# Designing a minibinder for an AraC family transcriptional regulator

The target is an AraC family transcriptional regulator from Pseudomonadota.

Target sequence: MKQQVRRVVARREPAPRSERYPDYQDVPRVMTVLVRDQATGEYNEPHVHRHGQLLYASNGVMRVATERGLWILPPKRALWIPSGVTHDQLMLSAVRMRSIYIEPQVCAGLGDHCKVLEIPGLLRELILALADQPIEYPQEGRNAHIVALILSELQAARTLPIEVPWPVDRRLVTVCEAILQDPGQDHSIGYWADRVGASSRTLIRLFVNETGLNFRHWLQQVRLATAIDRLDKGQSVGVIARDLGYASQSAFSAMFRRVMGESPREFLVRD

Starting binder: MPDFPAGASDEDFAIFVRASQALYDGDPDGGELIRRAASFSEEQLDAMLIFQFNQPVDLTIEELLEAYRAAR

This is the structural model for those sequences.
Amino acid sequence: MKQQVRRVVARREPAPRSERYPDYQDVPRVMTVLVRDQATGEYNEPHVHRHGQLLYASNGVMRVATERGLWILPPKRALWIPSGVTHDQLMLSAVRMRSIYIEPQVCAGLGDHCKVLEIPGLLRELILALADQPIEYPQEGRNAHIVALILSELQAARTLPIEVPWPVDRRLVTVCEAILQDPGQDHSIGYWADRVGASSRTLIRLFVNETGLNFRHWLQQVRLATAIDRLDKGQSVGVIARDLGYASQSAFSAMFRRVMGESPREFLVRD
Amino acid sequence: MPDFPAGASDEDFAIFVRASQALYDGDPDGGELIRRAASFSEEQLDAMLIFQFNQPVDLTIEELLEAYRAAR
């Protein structure tokens, strides 16, 4: 239990802080949309800014790390990042980034912690419509309505419980990265301990201390994030369950429902 | 191979597993289980975490408890 209580002091102090994209933030607008296309493997170094950010890609998959965790963001989802939170981004595929910067004084209703939001079709099209405007867009008329609707949709957006806490210890990072590459694999702690040159006890203690989760729950979060991406790509629930190492489709669906609050099929229909 | 700490009963493991789940779920009614699990020694916690790590992650709680019983 003491190891289960929040002992994740684990994110190292971020490397050099930088403010990115001041051209999208130092303008007299309540919100702006960053328009940028980035290649697979491209890395945006840790940075911080006073604006809240909805980190969103219209296409592609990103890995985002903050001081508190790691997020795998497939299409149709975004990460809300409150003002002053340090974060980085790794492009796991080609990414069409359409991120929103929002002035802090209008962020209060969006919360003070990072969270994953669903981006349904209406909100997506509103973001893209504002993205097509100049950065200092005309503030009256159509754009005023778009901005108001974006804020309203963000406040009503459904949150998803898909944070993957991430370790700092180099040996744990090696293990977690290997699992992320093939989340259906099922190796003992002894296998991983041998691979990274640690004892099983050392590795198990570091895992809980640095992620705040036991491995069972940590792997569930990884598999959930992977499953959502594959569901969006049209893979069947049965194939996903098998490839993620579940004994049956029923076992997978039970896990999905327990964490997400609905079955995989219900989740797909909600689009 | 599973490691089993001296004195870790089936009930001790059940408390550990259910407390871990309550903590993960953010269960407001889980405080009693979490407090009971806080009394486990570091050696007991290590062994129970290692055992759990080595089990399939899709086991229900009852299946996990039965696996522990069978392995003792």

All structures and binding effects described here are computed predictions, not measurements.

## 1. I34V+E42R

Problem: The starting binder is the first template. Its Ile34 touches target Met1, and its Glu42 forms a salt bridge with target Arg205. Would I34V+E42R be expected to mature affinity?

Solution: No, predicted affinity erodes sharply, and no reliable pose emerges. Arg42 may repel Arg205, though the swaps cannot be judged separately.

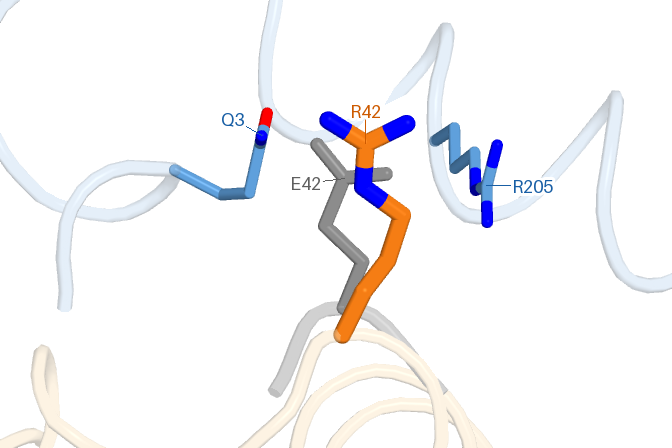
E42R overlaid on the template's pose near target Gln3 and Arg205, with the old side chain gray, the new one orange and target residues blue. Here and below, any dashes link polar atoms that lie close in one sampled model; the description keeps to bonds found in a majority of the models.

## 2. L49R

Problem: Binder Leu49, in helix 3, rests against target Ile204 and Val208. Is the L49R candidate predicted to bind less well than the template?

Solution: No, it is predicted to bind better and becomes the template. Arg49 keeps both contacts, and binder Asp46 now packs against target Arg201. Arginine's long hydrocarbon stem probably stands in for leucine while its charged tip reaches water.

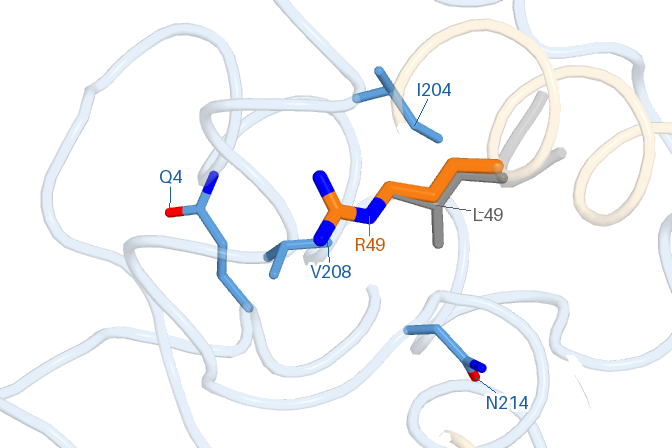
L49R beside target Ile204, Val208 and Asn214.

## 3. S20D+F53W

Problem: Binder Ser20, in helix 1, grazes target Asn214 and His217. Binder Phe53, in helix 3, nestles among target Ser188, Ile189, Trp192, Ile204 and Phe215. Does S20D+F53W push predicted affinity up or down?

Solution: Up, and both swaps enter the template. Asp20 touches Asn214 and hydrogen-bonds to His217. Trp53 additionally reaches target Leu203 and Phe207 and hydrogen-bonds to the His187 backbone. A fuller pocket and a new polar anchor could each explain the gain.

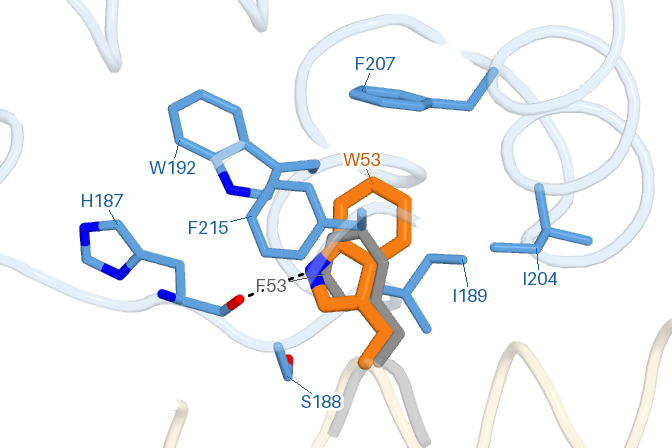
F53W among target His187, Ile189, Trp192, Ile204, Phe207 and Phe215.

## 4. Q21R+W53R

Problem: Binder Gln21 only brushes target His217 and Arg258, while binder Trp53 fills the hydrophobic pocket. Could Q21R+W53R weaken the modelled interaction?

Solution: Yes, severely, leaving no dependable pose. Burying a charge at position 53 is a likely cause, although Arg21 may also repel Arg258.

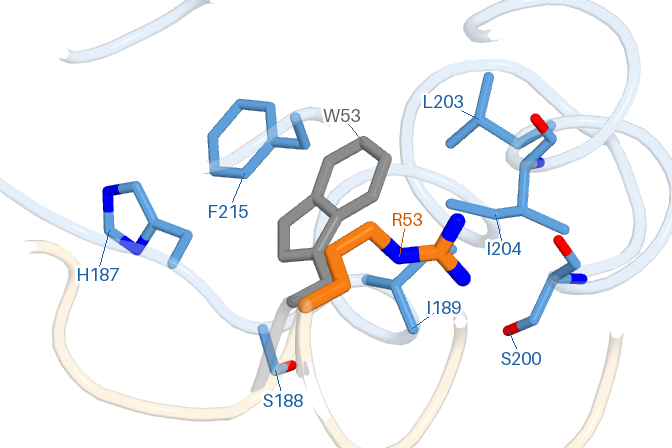
W53R overlaid on the template's pose near target Ile189, Leu203, Ile204 and Phe215.

## 5. Y24T

Problem: Binder Tyr24, in helix 1, lies against target His217, Gln221 and Val259, hydrogen-bonding to Gln221. Is Y24T bad news for predicted binding?

Solution: Yes, predicted binding suffers. Thr24 touches and hydrogen-bonds to His217 but loses Gln221 and Val259. It seems too short to span the surface that the ring covers.

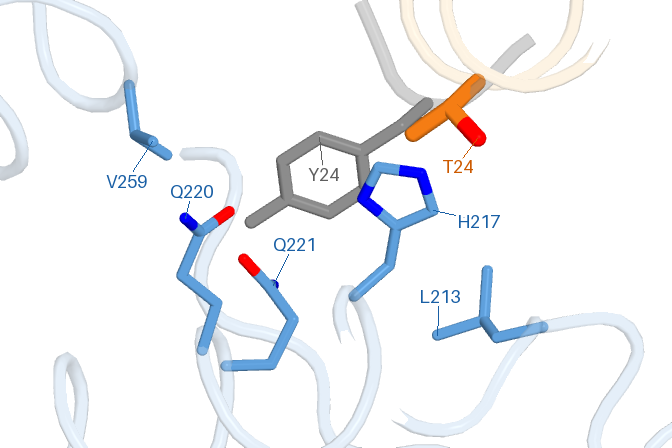
Y24T near target His217, Gln221 and Val259.

## 6. W53N

Problem: Binder Trp53 combines nonpolar packing with a hydrogen bond to the target's His187 backbone. Would W53N count as affinity-maturing in the predictions?

Solution: No, predicted affinity drops steeply, and the placement becomes uncertain. Asparagine can hydrogen-bond, but it is probably too small and polar for this pocket.

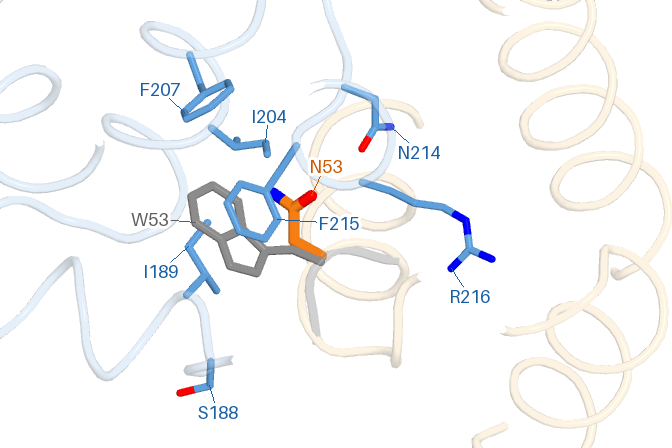
W53N overlaid on the template's pose near target Ile189, Ile204, Phe207 and Phe215.

## 7. E42V+L59F

Problem: Binder Glu42, in helix 3, touches and pairs with target Arg205. Binder Leu59, in a loop, hydrogen-bonds through its backbone to target Arg216. Is E42V+L59F expected to bind less well than the template?

Solution: Yes, far less well, with no convincing pose. Valine cannot form the salt bridge, and phenylalanine might distort the loop. Either or both could be responsible.

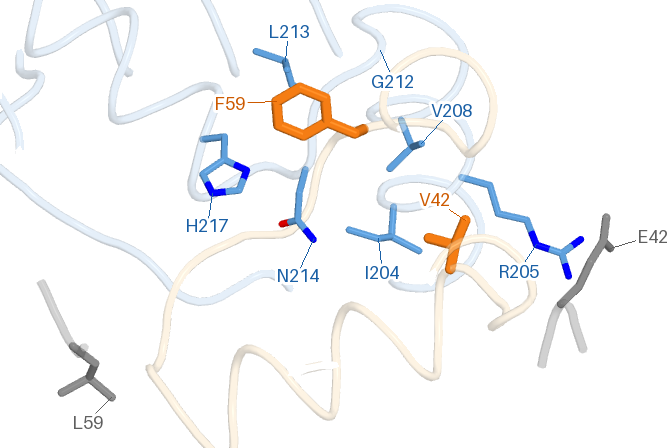
E42V+L59F overlaid on the template's pose near target Arg205, Val208, Asn214 and His217.

## 8. D20L

Problem: Binder Asp20 sits against target Asn214 and hydrogen-bonds to His217. Which way does D20L move predicted affinity?

Solution: Far down, and the candidate finds no trustworthy pose. Leucine offers these polar neighbours no side-chain hydrogen bond. The earlier serine is tolerated, so nonpolar bulk may matter more than the lost charge.

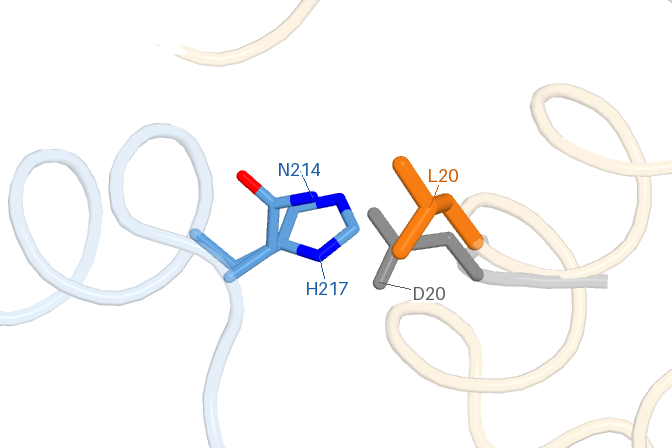
D20L overlaid on the template's pose beside target Asn214 and His217.

## 9. D46N

Problem: Binder Asp46, in helix 3, forms salt bridges with target Arg201 and Arg205. Could D46N weaken the predicted interaction?

Solution: Yes, greatly, and the binder's position is unresolved. Asparagine keeps nearly the same shape but drops the charge, which suggests that pairing with the arginines is what counts.

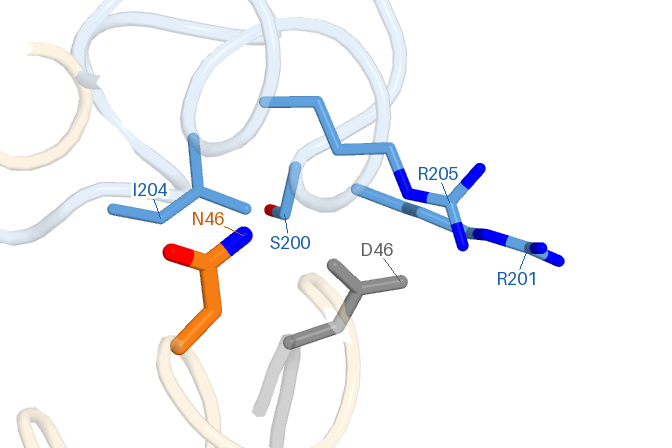
D46N overlaid on the template's pose near target Arg201 and Arg205.

## 10. Y24E+E42Q

Problem: Binder Tyr24 covers target His217, Gln221 and Val259, and binder Glu42 pairs with target Arg205. Does Y24E+E42Q spell trouble for modelled binding?

Solution: Yes, modelled binding declines. Glu24 keeps His217 and gains a salt bridge to target Arg258, but gives up Gln221 and Val259. Gln42 touches Arg205 without a salt bridge, and binder Asp20 loses its hydrogen bond to His217. The new charge pair apparently cannot repay these combined losses.

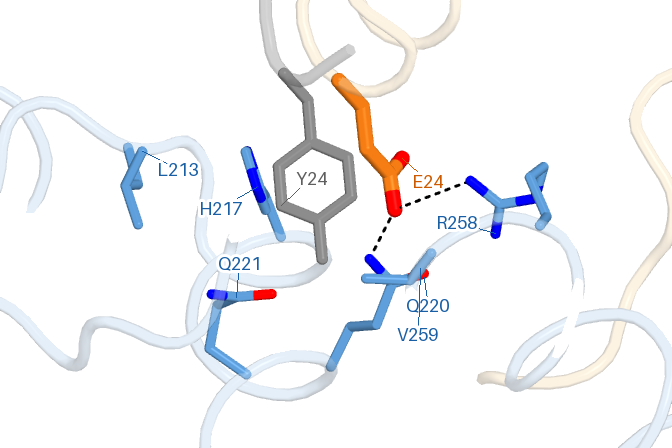
Y24E near target His217, Gln221, Arg258 and Val259.

## 11. W53D

Problem: Binder Trp53 contacts target Ile189, Trp192, Leu203, Ile204, Phe207 and Phe215. Would W53D be predicted to mature affinity?

Solution: No, predicted affinity erodes heavily. Asp53 makes hydrogen bonds to the backbone of target Ile189, Phe215 and Arg216, but packs only against Ile189 and Phe215. Neighbouring contacts shift too, with binder Ile50 trading target Ile189 for Arg201. Extra hydrogen bonds seem a poor exchange for a filled pocket.

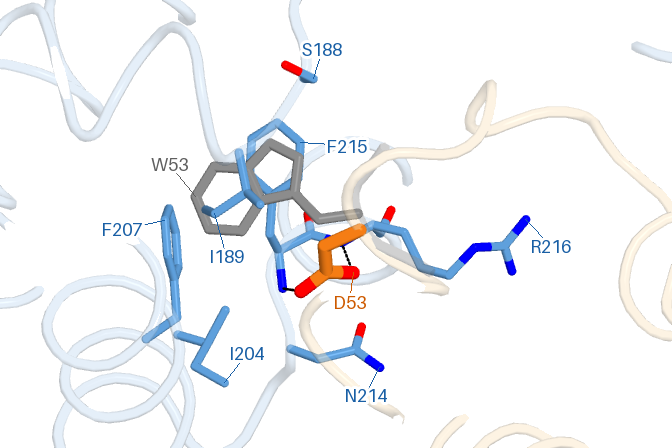
W53D among target Ile189, Ile204, Phe215 and Arg216.

## 12. W53L

Problem: Binder Trp53 meets both aliphatic and aromatic target side chains, including Ile204 and Phe215. Is the W53L candidate computed to bind less well than the template?

Solution: Yes, much less well, and its pose is unreliable. Hydrophobicity alone appears insufficient, since leucine lacks the broad, flat ring of phenylalanine or tryptophan.

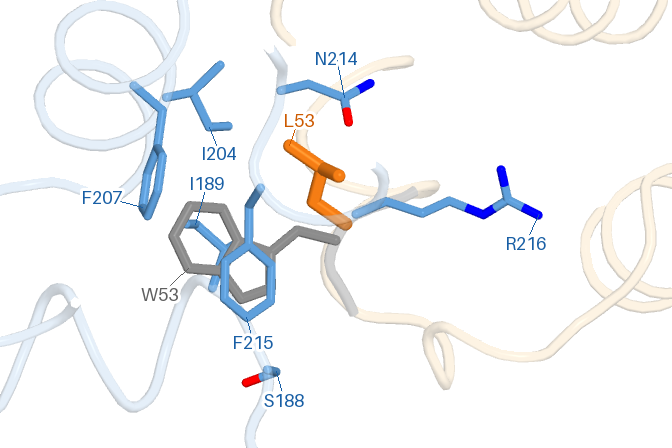
W53L near target Ile189, Ile204, Phe207 and Phe215.

## 13. G31E

Problem: Binder Gly31, in helix 2, has no lasting contact with the target. Does G31E send predicted affinity up or down?

Solution: Up, and this candidate becomes the template. Glu31 also makes no steady contact, and binder Trp53 loses touch with target Leu203, so the contacts do not explain the gain. Replacing flexible glycine may stabilize the helix.

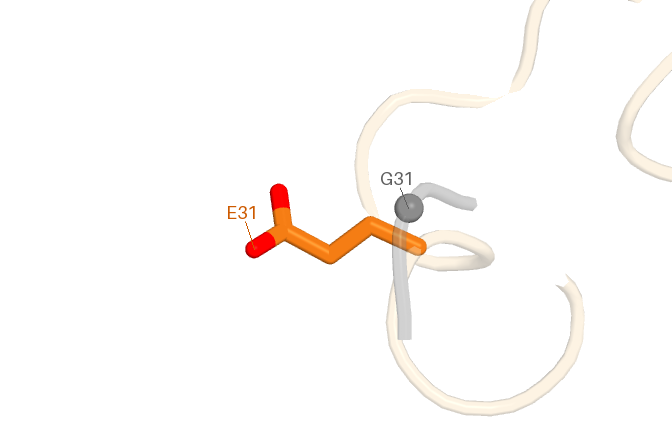
G31E, with no target residue close enough to draw.

## 14. D25E

Problem: Binder Asp25, in helix 1, skims target Arg258. Could D25E weaken the computed interaction?

Solution: Yes, the computed interaction weakens. Glu25 still only skims Arg258. Binder Asp20 and Arg49 lose hydrogen bonds to target Asn214, while binder Gln52 gains one. The longer side chain may disturb this network indirectly, but the link is unclear.

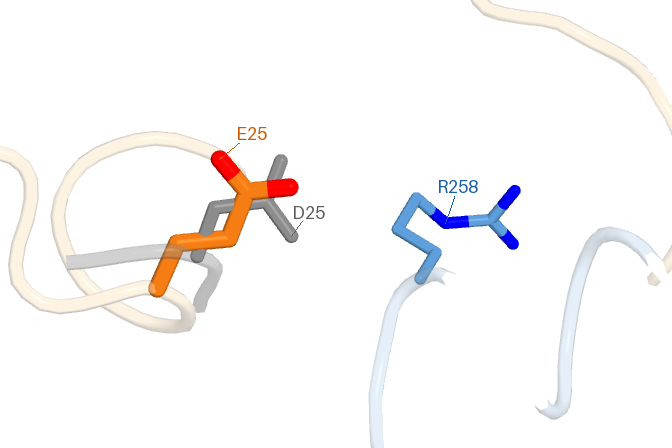
D25E beside target Arg258.

## 15. W53L with Glu31

Problem: In the template carrying Glu31, binder Trp53 touches target Ser188, Ile189, Trp192, Ile204, Phe207 and Phe215 and bonds to the His187 backbone. Is W53L bad news for predicted binding here?

Solution: Yes, predicted binding suffers badly, again without a credible pose. Whatever Glu31 contributes, it does not seem to offset an underfilled pocket.

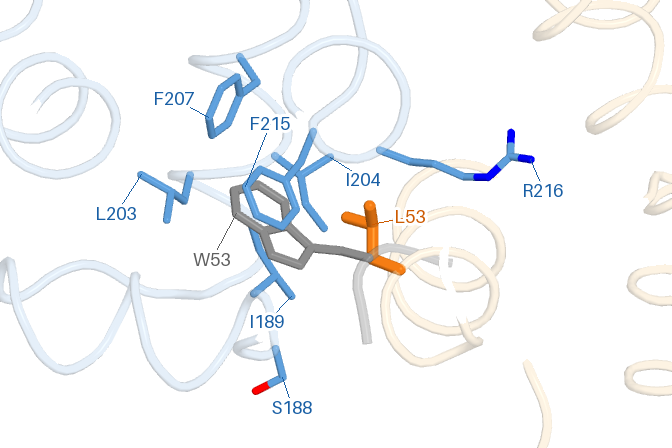
W53L near target Ile189, Leu203, Ile204, Phe207 and Phe215.

## 16. P56F

Problem: Binder Pro56, in the loop after helix 3, lightly touches target Asp186 and Arg216. Would P56F be an affinity-maturing swap in the predictions?

Solution: No, predicted affinity falls sharply, and no clear pose remains. Such light contacts explain little. Proline may hold the loop so that binder Val57 and Leu59 can hydrogen-bond to Arg216, or phenylalanine may simply be too bulky.

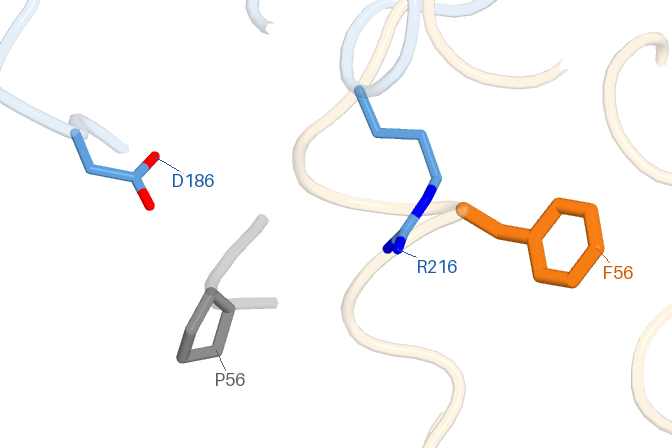
P56F overlaid on the template's pose near target Asp186 and Arg216.

## The resulting design

The best design is candidate 13, which carries S20D+G31E+L49R+F53W. It is predicted to bind far better than the starting binder, and its interface is modelled with confidence.

Final binder: MPDFPAGASDEDFAIFVRADQALYDGDPDGEELIRRAASFSEEQLDAMRIFQWNQPVDLTIEELLEAYRAAR

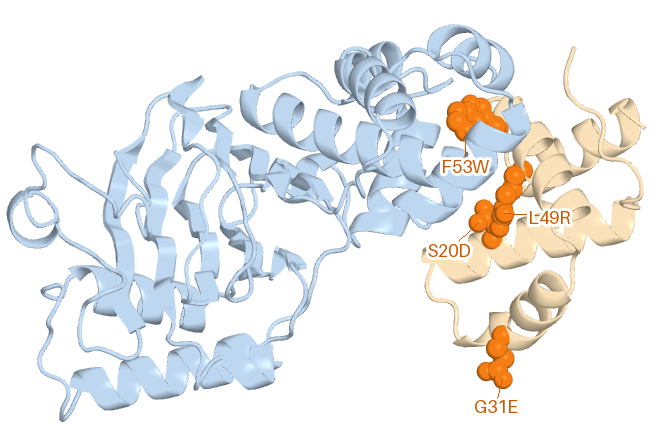
The final complex, with the target pale blue, the binder pale orange and the changed side chains as orange spheres.

## What the target wants

The predictions favor a large aromatic at binder position 53, filling the pocket of target Ile189, Trp192, Ile204, Phe207 and Phe215. Tryptophan appears in the best design, though its gain is never separated from that of S20D. Beside it, binder Ile50 and the stem of Arg49 cover target Ile204, and Arg49 also hydrogen-bonds to Asn214.

Facing target Arg201 and Arg205, the predictions favor a negative charge at binder position 46 and probably at 42, which is only changed in paired swaps. Around target Asn214 and His217, they favor a small polar residue such as aspartate at binder position 20, with tyrosine at 24 reaching Gln221 and Val259.

In the binder's loop, Val57 and Leu59 hold target Arg216 through backbone hydrogen bonds, and Asp58 meets target Tyr246 and Ala247. The predictions favor keeping Pro56 just before them, and prefer glutamate to glycine at position 31, away from the interface.

They disfavor smaller or charged residues at binder position 53, leucine at 20, neutralizing Asp46, replacing the ring at 24, and lengthening Asp25 to glutamate.